The target is a nucleotidyltransferase from Alphaproteobacteria.

Target sequence: MTLEQDLLRRVRSGPTNASLLYAISAMGLPQGALVAGAVVQAVWNGLQRQPVDAGVKDYDIFYYDPDLSEAAEQKVQAELRALYPYLTLDIRNQARVHLWYEARFGVPCAPIASVLDGIGRFPVACTCVGISGEGEVLAPYGLEALYAGRLAANPACPDPTAFAAKAASYRERWPWLRLEGDQASSSSESQ

Starting minibinder: MSEEEKELLEELKELIKDMNDKEVLKLRKELVKQGYYQIAIEVTAEAARRKAERGEDGDDDDDN

A model of the two together, with the target as the first chain:
């Protein structure tokens, strides 16, 4: 079984994950995907012999629609939230992210060209993963670091300060996760 | 779940065999309105499992 096949199996074994993937597909969200947190936690919880959804508080959903209107995004958000009023959903049209990112986070974000591109910009490189509503694995940096529990900063993330807090939070819940390249990475000139 | 909720879930699993994806989401909305959150999750997850086993997109025969 490949790592992609194993990821799909673990994520889909959670009823909430399976339900969300179904809704993403059924709503026809362009490039719609369940990304990062819920996908990553399904792996790490499973390796720790916990239910795949243990401690999952937020579900991140990406899609990519060239209709940049706020109203169009709000309509998608309202429809999904009506299906899942008891969940915390973060639903973002990746085509719009650059229009609000700097105002919210204080750093510029270059326009995002696809859901795959948006997935590639999370602060922790191994969490750059998603599953489309059709069951396609989206992993621009592969799955090896995720399964090994190796946490490394992602230079493609617009906010270079986000890694440390995220990594610390993950290690509280999964203490076996390791910071990758502490000495090797820190010897590089940083700007 | 109670025994009654488990029986309802099994009846709904049978019912959705005759539904397309949009009808399943409409059923889910109704279950949510009535406060059957766990049943809504399980029904939708079952629809997802069956769709994956069939390799079929019920709304679009030209896709996949």
């Amino acid at each position: 079984m490949t790592l992609e096949q194993d990821l799909l199996r673990r994520v889909r074994s959670g009823p909430t994950n399976a339900s969300l993937l179904y809704a993403i597909s059924a709503m026809g969200l362009p490039q719609g995907a369940l990304v990062a947190g819920a996908v990553v936690q399904a792996v790490w919880n499973g390796l720790q012999r916990q239910p795949v959804d243990a401690g999952v508080k937020d579900y991140d959903i990406f899609y990519y629609d060239p209709d940049l209107s706020e109203a169009a995004e709000q309509k998608v958000q309202a429809e999904l939230r009506a299906l899942y009023p008891y969940l915390t959903l973060d639903i973002r049209n990746q085509a719009r992210v650059h229009l609000w990112y700097e105002a919210r986070f204080g750093v510029p974000c270059a326009p995002i060209a696809s859901v795959l591109d948006g997935i590639g910009r999370f602060p922790v490189a191994c969490t750059c993963v998603g599953i489309s509503g059709e069951g396609e694995v989206l992993a621009p940096y592969g799955l090896e670091a995720l399964y090994a529990g190796r946490l490394a900063a992602n230079p493609a993330c617009p906010d270079p300060t986000a890694f440390a807090a995220k990594a610390a939070s993950y290690r509280e819940r999964w203490p076996w996760l390791r910071l990758e390249g502490d000495q090797a990475s820190s010897s590089s000139e940083s700007q | 779940m109670s025994e009654e909720e488990k029986e309802l879930l099994e009846e709904l699993k049978e019912l959705i065999k005759d539904m397309n994806d949009k009808e399943v989401l409409k059923l889910r909305k109704e279950l949510v309105k009535q406060g059957y959150y766990q049943i809504a999750i399980e029904v939708t997850a079952e629809a997802a499992r069956r769709k994956a086993e069939r390799g079929e997109d019920g709304d679009d025969d030209d896709d996949n």

All structures here are modelled, and every effect on binding is a computed judgment of the interface, not a measurement.

## Mutant 1

Swapping L25→F in binder helix 2 and K51→R in helix 3 is predicted to be strongly deleterious. In the parent, here the starting design, L25 nestles among target Y22, A23, A26 and L83, while K51 hydrogen-bonds to target S25. The mutant has no reliable pose. A rigid ring may not fit the leucine's space, but either swap could be responsible.

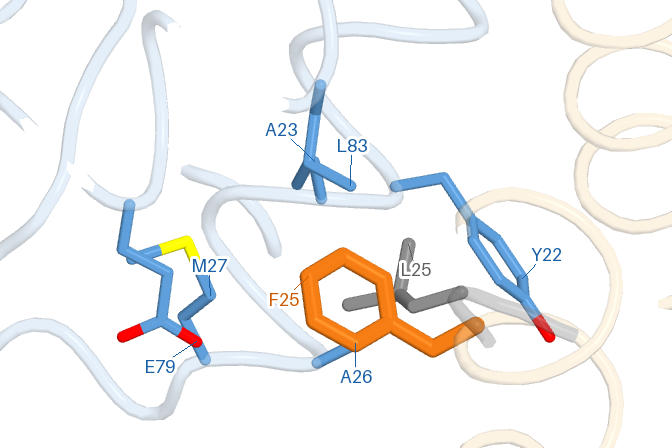
L25→F near target Y22, A23, A26 and L83, with the old side chain gray, the new one orange and target residues blue. Only one of the repeated predictions is pictured each time, with dashes for its possible hydrogen bonds; the description keeps to bonds found in a majority of the models.

## Mutant 2

With L25→M in helix 2 and T44→I in helix 3, the binder scores far below the parent. No dependable pose emerges. Methionine keeps position 25 hydrophobic but changes its shape, while isoleucine puts a larger, nonpolar group where T44 meets target S19 and Y22.

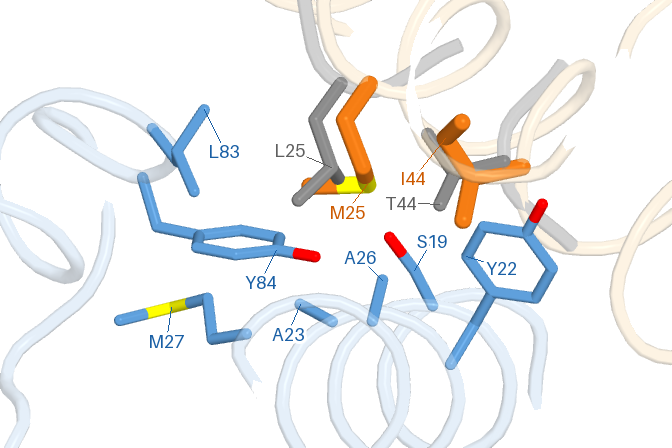
L25→M and T44→I near target S19, Y22, A23 and L83.

## Mutant 3

R28→W in helix 2, paired with I41→V in helix 3, ranks worse. Tryptophan keeps the hydrogen bond to the backbone of target L83 and reaches A23, but loses arginine's bonds to S19 and Y86. Binder L25 also loses touch with target Y22 and A23, so the large ring may crowd its neighbor. V41 retains isoleucine's partners, target P15 and Y86.

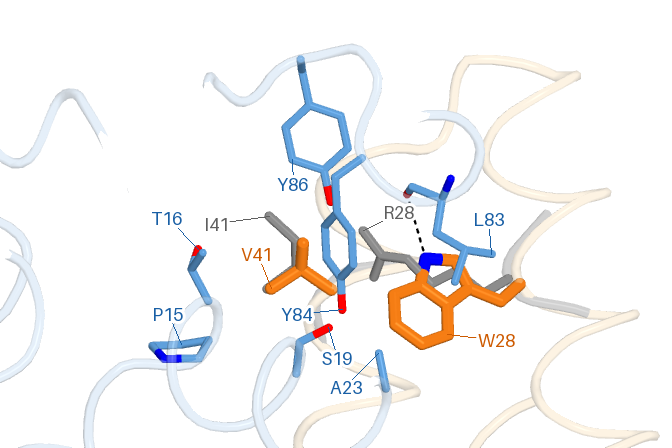
R28→W and I41→V near target P15, S19, L83 and Y86.

## Mutant 4

The helix 2 swaps K29→Y and V32→A are predicted to be highly deleterious. The parent's K29 rests against target L83, and V32 against P85. Added bulk at the first site or lost hydrophobic cover at the second could matter, but the mutant's placement is too uncertain to tell.

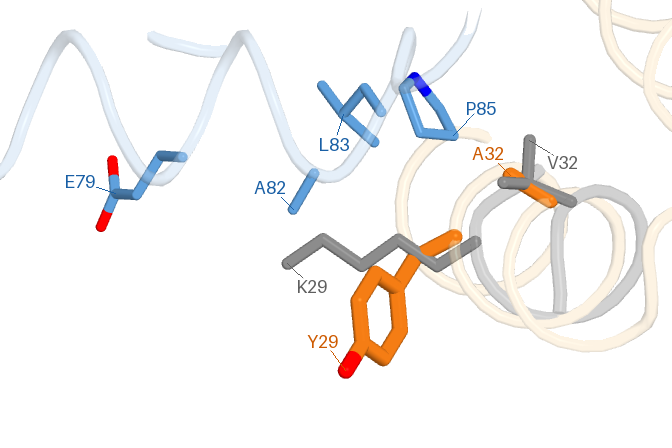
K29→Y and V32→A near target A82, L83 and P85.

## Mutant 5

Combining Y37→F and A47→G in helix 3 scores below the parent. F37 still lies against target Y86, whereas G47 all but loses alanine's contact with target Y22. Glycine also tends to loosen helices, making it the likelier cause, though the missing tyrosine hydroxyl may contribute.

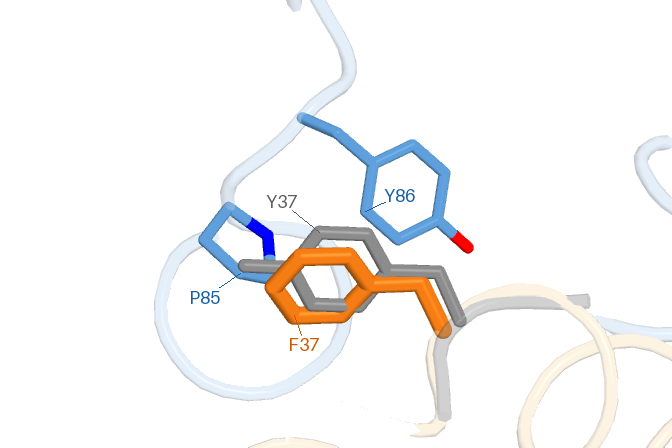
Y37→F beside target P85 and Y86.

## Mutant 6

V24→L in helix 2 with A47→F in helix 3 ranks much worse. Both original side chains are small and touch target Y22. Enlarging them together may leave too little room for that ring, and the binder can no longer be placed with confidence.

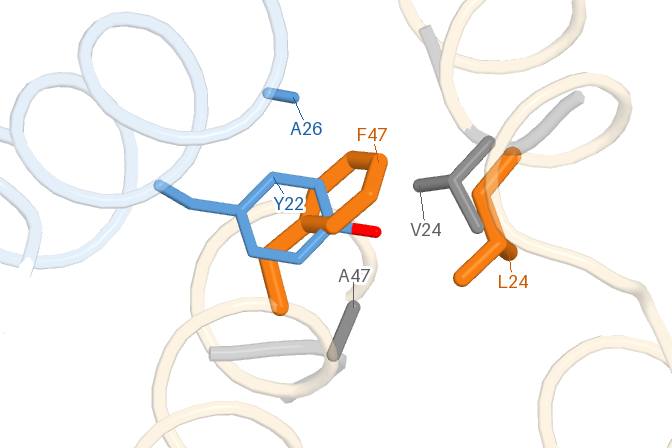
V24→L and A47→F near target Y22 and A26, with the mutant laid onto the parent's pose.

## Mutant 7

I41→T and R49→N, both in helix 3, are predicted to be strongly beneficial. Threonine keeps the contact with target P15 and replaces nonpolar packing against Y86 with a hydrogen bond, plausibly a better match for a tyrosine's polar tip. R49 had no stable partner, and N49 only grazes target R12 and A18, although removing a positive charge near R12 may help too. This mutant becomes the parent.

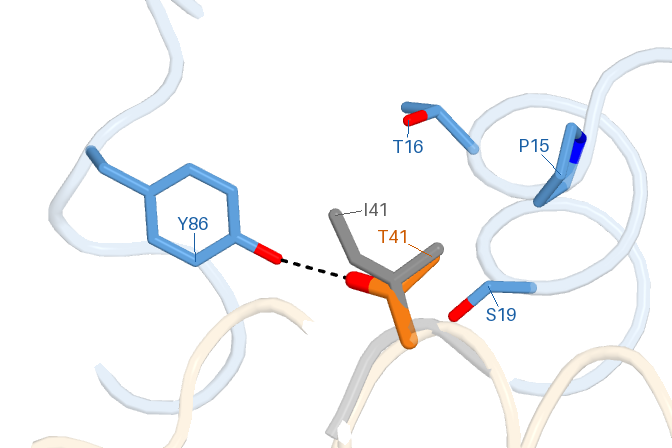
I41→T among target P15, T16, S19 and Y86.

## Mutant 8

A mutant carrying L25→K in helix 2 and A48→M in helix 3 scores far below the new parent. Lysine leaves the patch formed by target Y22, A23, A26 and L83 for a salt bridge with E79. M48 keeps alanine's contacts with target A18 and Y22 and adds L21. The lost leucine packing looks like the main cost, which an exposed ion pair would be unlikely to repay.

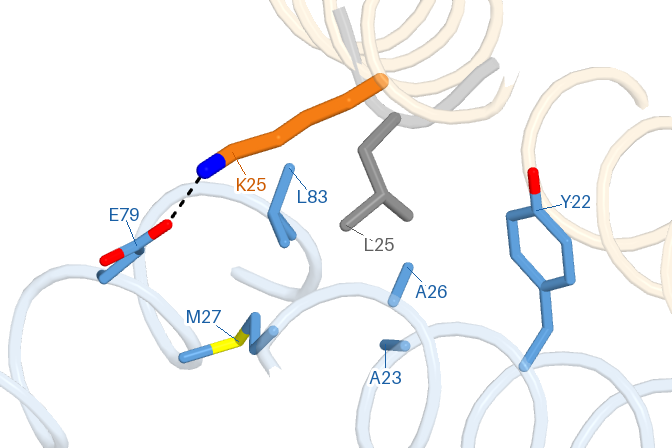
L25→K near target Y22, A26, E79 and L83.

## Mutant 9

Together, D21→R in helix 2 and A48→F in helix 3 rank better. R21 gives up aspartate's hydrogen bond to target Y22 but still lies along Y22 and A26, and it bonds to the side chain and backbone of S25. F48 extends beyond target A18 and Y22 to L21 and R12, apparently filling space that alanine left open. Binder N49 now hydrogen-bonds to target R12, and T44 to S19. Either swap could drive the gain, and both pass into the parent.

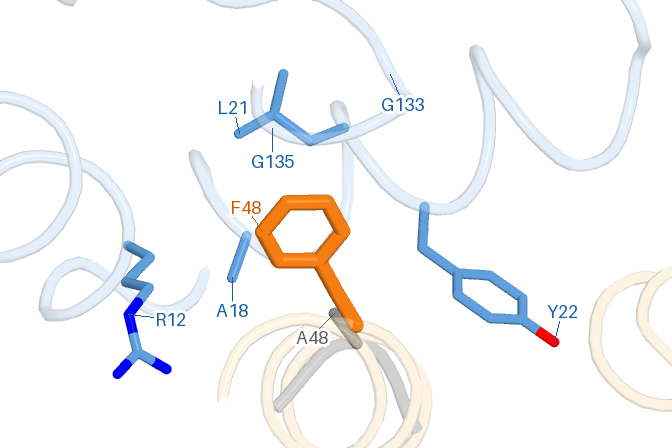
A48→F among target R12, A18, L21 and Y22.

## Mutant 10

The prediction for E42→V with A45→K, both in helix 3, is strongly deleterious. In the parent both residues touch target P15, and A45 also meets A18. The mutant lacks a credible pose, perhaps because a long, charged lysine cannot fit where the helices come so close.

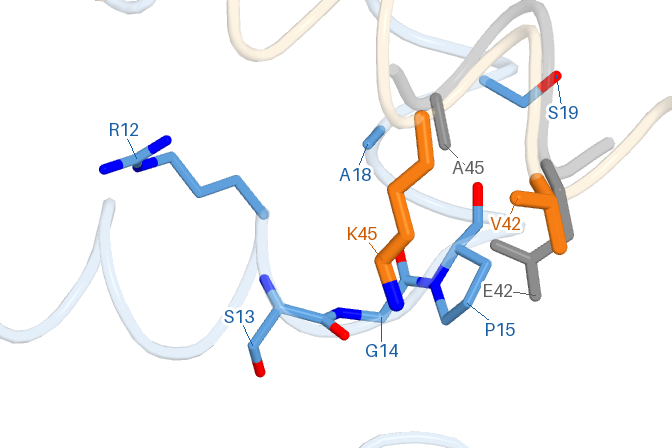
E42→V and A45→K near target P15 and A18, with the mutant laid onto the parent's pose.

## Mutant 11

R21→I in helix 2 plus A45→L in helix 3 ranks far worse. Isoleucine cannot form arginine's hydrogen bonds to target S25, and leucine adds bulk against P15 and A18. The pose is again uncertain, consistent with limited room at binder position 45.

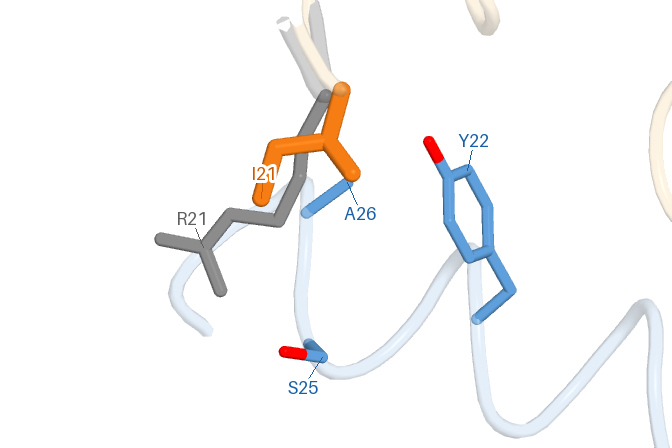
R21→I beside target Y22, S25 and A26.

## Mutant 12

Introducing A47→F and F48→K into helix 3 leaves the binder scoring far below the parent. No convincing complex forms in the model. Lysine replaces the ring that covered target A18 and L21 and puts a positive charge near R12, while F47 may crowd target Y22.

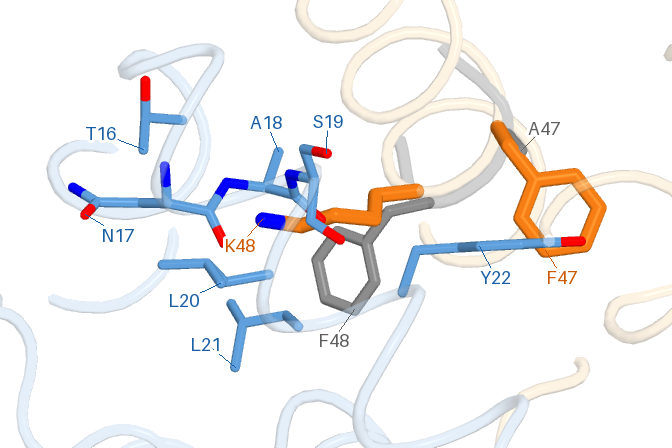
A47→F and F48→K near target A18, L21 and Y22, with the mutant laid onto the parent's pose.

## Mutant 13

The helix 3 pair A45→G and K51→Y is predicted to be deleterious. Without alanine's methyl group, G45 only skims target P15, A18 and S19. Y51 trades lysine's hydrogen bond to target S25 for contact with E134. Either loss could count, but the three swaps tried at position 45 suggest that alanine is about the size this spot takes.

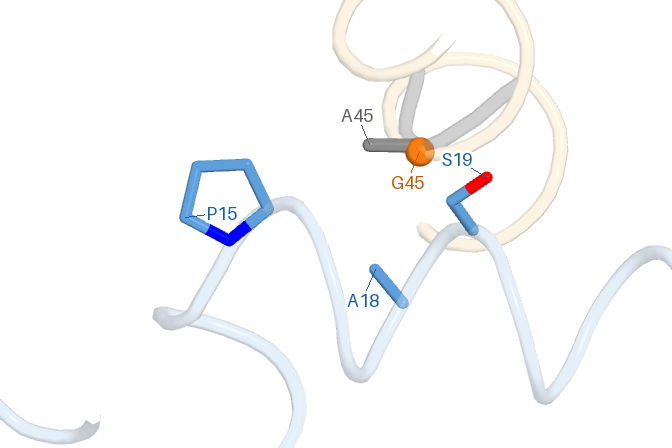
A45→G facing target P15, A18 and S19.

## Mutant 14

R21→I in helix 2, this time with A52→W in helix 3, is predicted to be neutral. I21 touches target Y22, S25 and A26 without hydrogen bonding. W52 spreads from target R12 to L8, E134 and G135, while binder E53 loses its salt bridge to R12. Gains and losses may cancel, and the parent stays. Since I21 is tolerated here, A45→L becomes the stronger suspect in mutant 11.

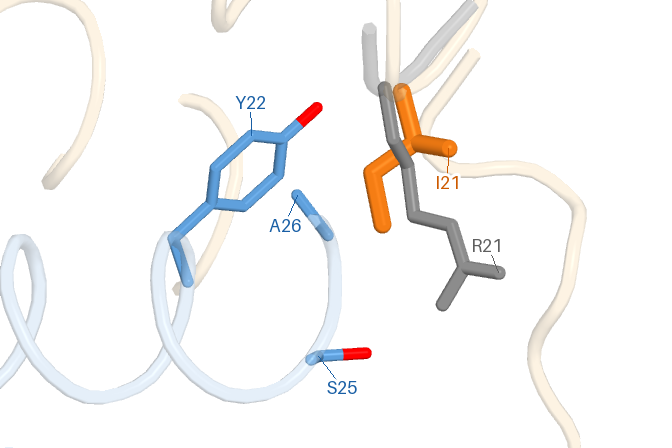
R21→I next to target Y22, S25 and A26.

## Mutant 15

With R28→H in helix 2 and D57→T in a loop, the binder scores above the parent. Histidine still bonds to the backbone of target L83 and sits against L83 and Y84, but drops arginine's bonds to S19 and Y86. Position 57 has no lasting target contact before or after. The contacts do not explain the gain, though a compact ring may fit more easily than tryptophan did. Both swaps are carried forward.

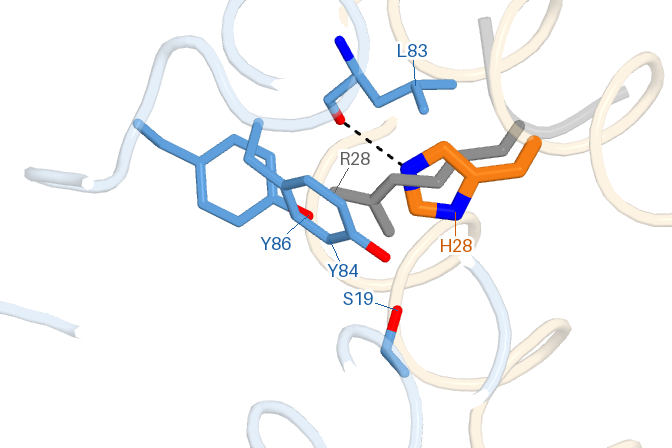
R28→H near target S19, L83, Y84 and Y86.

## Mutant 16

A52→G and E53→I in helix 3 rank about level with the parent. Both new residues hardly reach target R12, so alanine's packing and glutamate's salt bridge are lost. Binder N49 gains a backbone hydrogen bond to R12, which may compensate. The parent is retained.

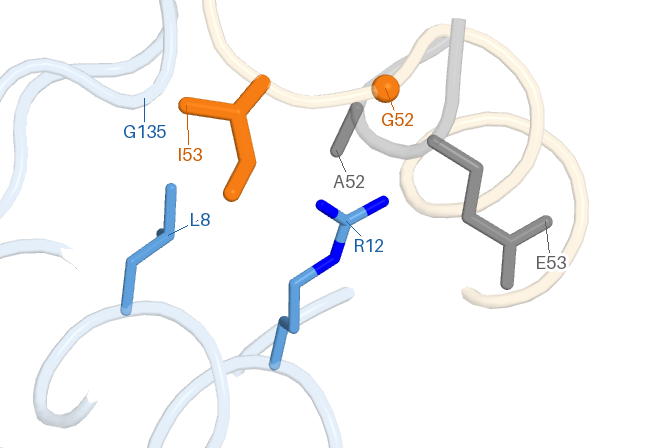
A52→G and E53→I near target L8, R12 and G135, with the parent laid onto the mutant's pose.

## What the predictions favor

The best design is mutant 15, which ranks far better than the start and has a confidently predicted interface. It carries D21→R, R28→H, I41→T, A48→F, R49→N and D57→T.

Final sequence: MSEEEKELLEELKELIKDMNRKEVLKLHKELVKQGYYQIATEVTAEAFNRKAERGETGDDDDDN

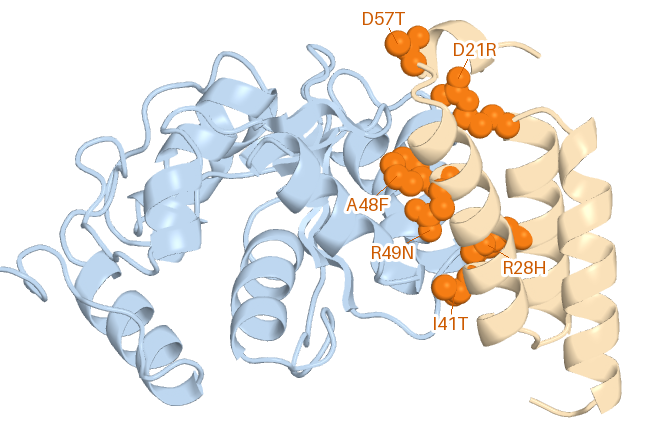
The final complex, with the target pale blue, the binder pale orange and side chains that differ from the start as orange spheres.

Every swap came with another, so preferences at single positions are inferences. On binder helix 2, the predictions favor leucine at 25 against target A23, A26 and L83, and histidine at 28 bonding to the L83 backbone. K29 and V32 continue the contact over target L83 and P85. Position 21 accepts arginine, which bonds to target S25, though isoleucine also appears workable.

On helix 3, they favor a small hydrogen-bonding residue at 41 for target Y86, an aromatic ring at 48 over A18, L21 and Y22, and a neutral polar residue at 49 beside R12. Compact side chains suit the closest approaches: V24, T44 and A47 around target Y22, and A45 against P15. Positions 52 and 53 look more forgiving.

The changes to avoid are replacing L25, adding bulk or using glycine at 45 or 47, and putting lysine in place of the ring at 48.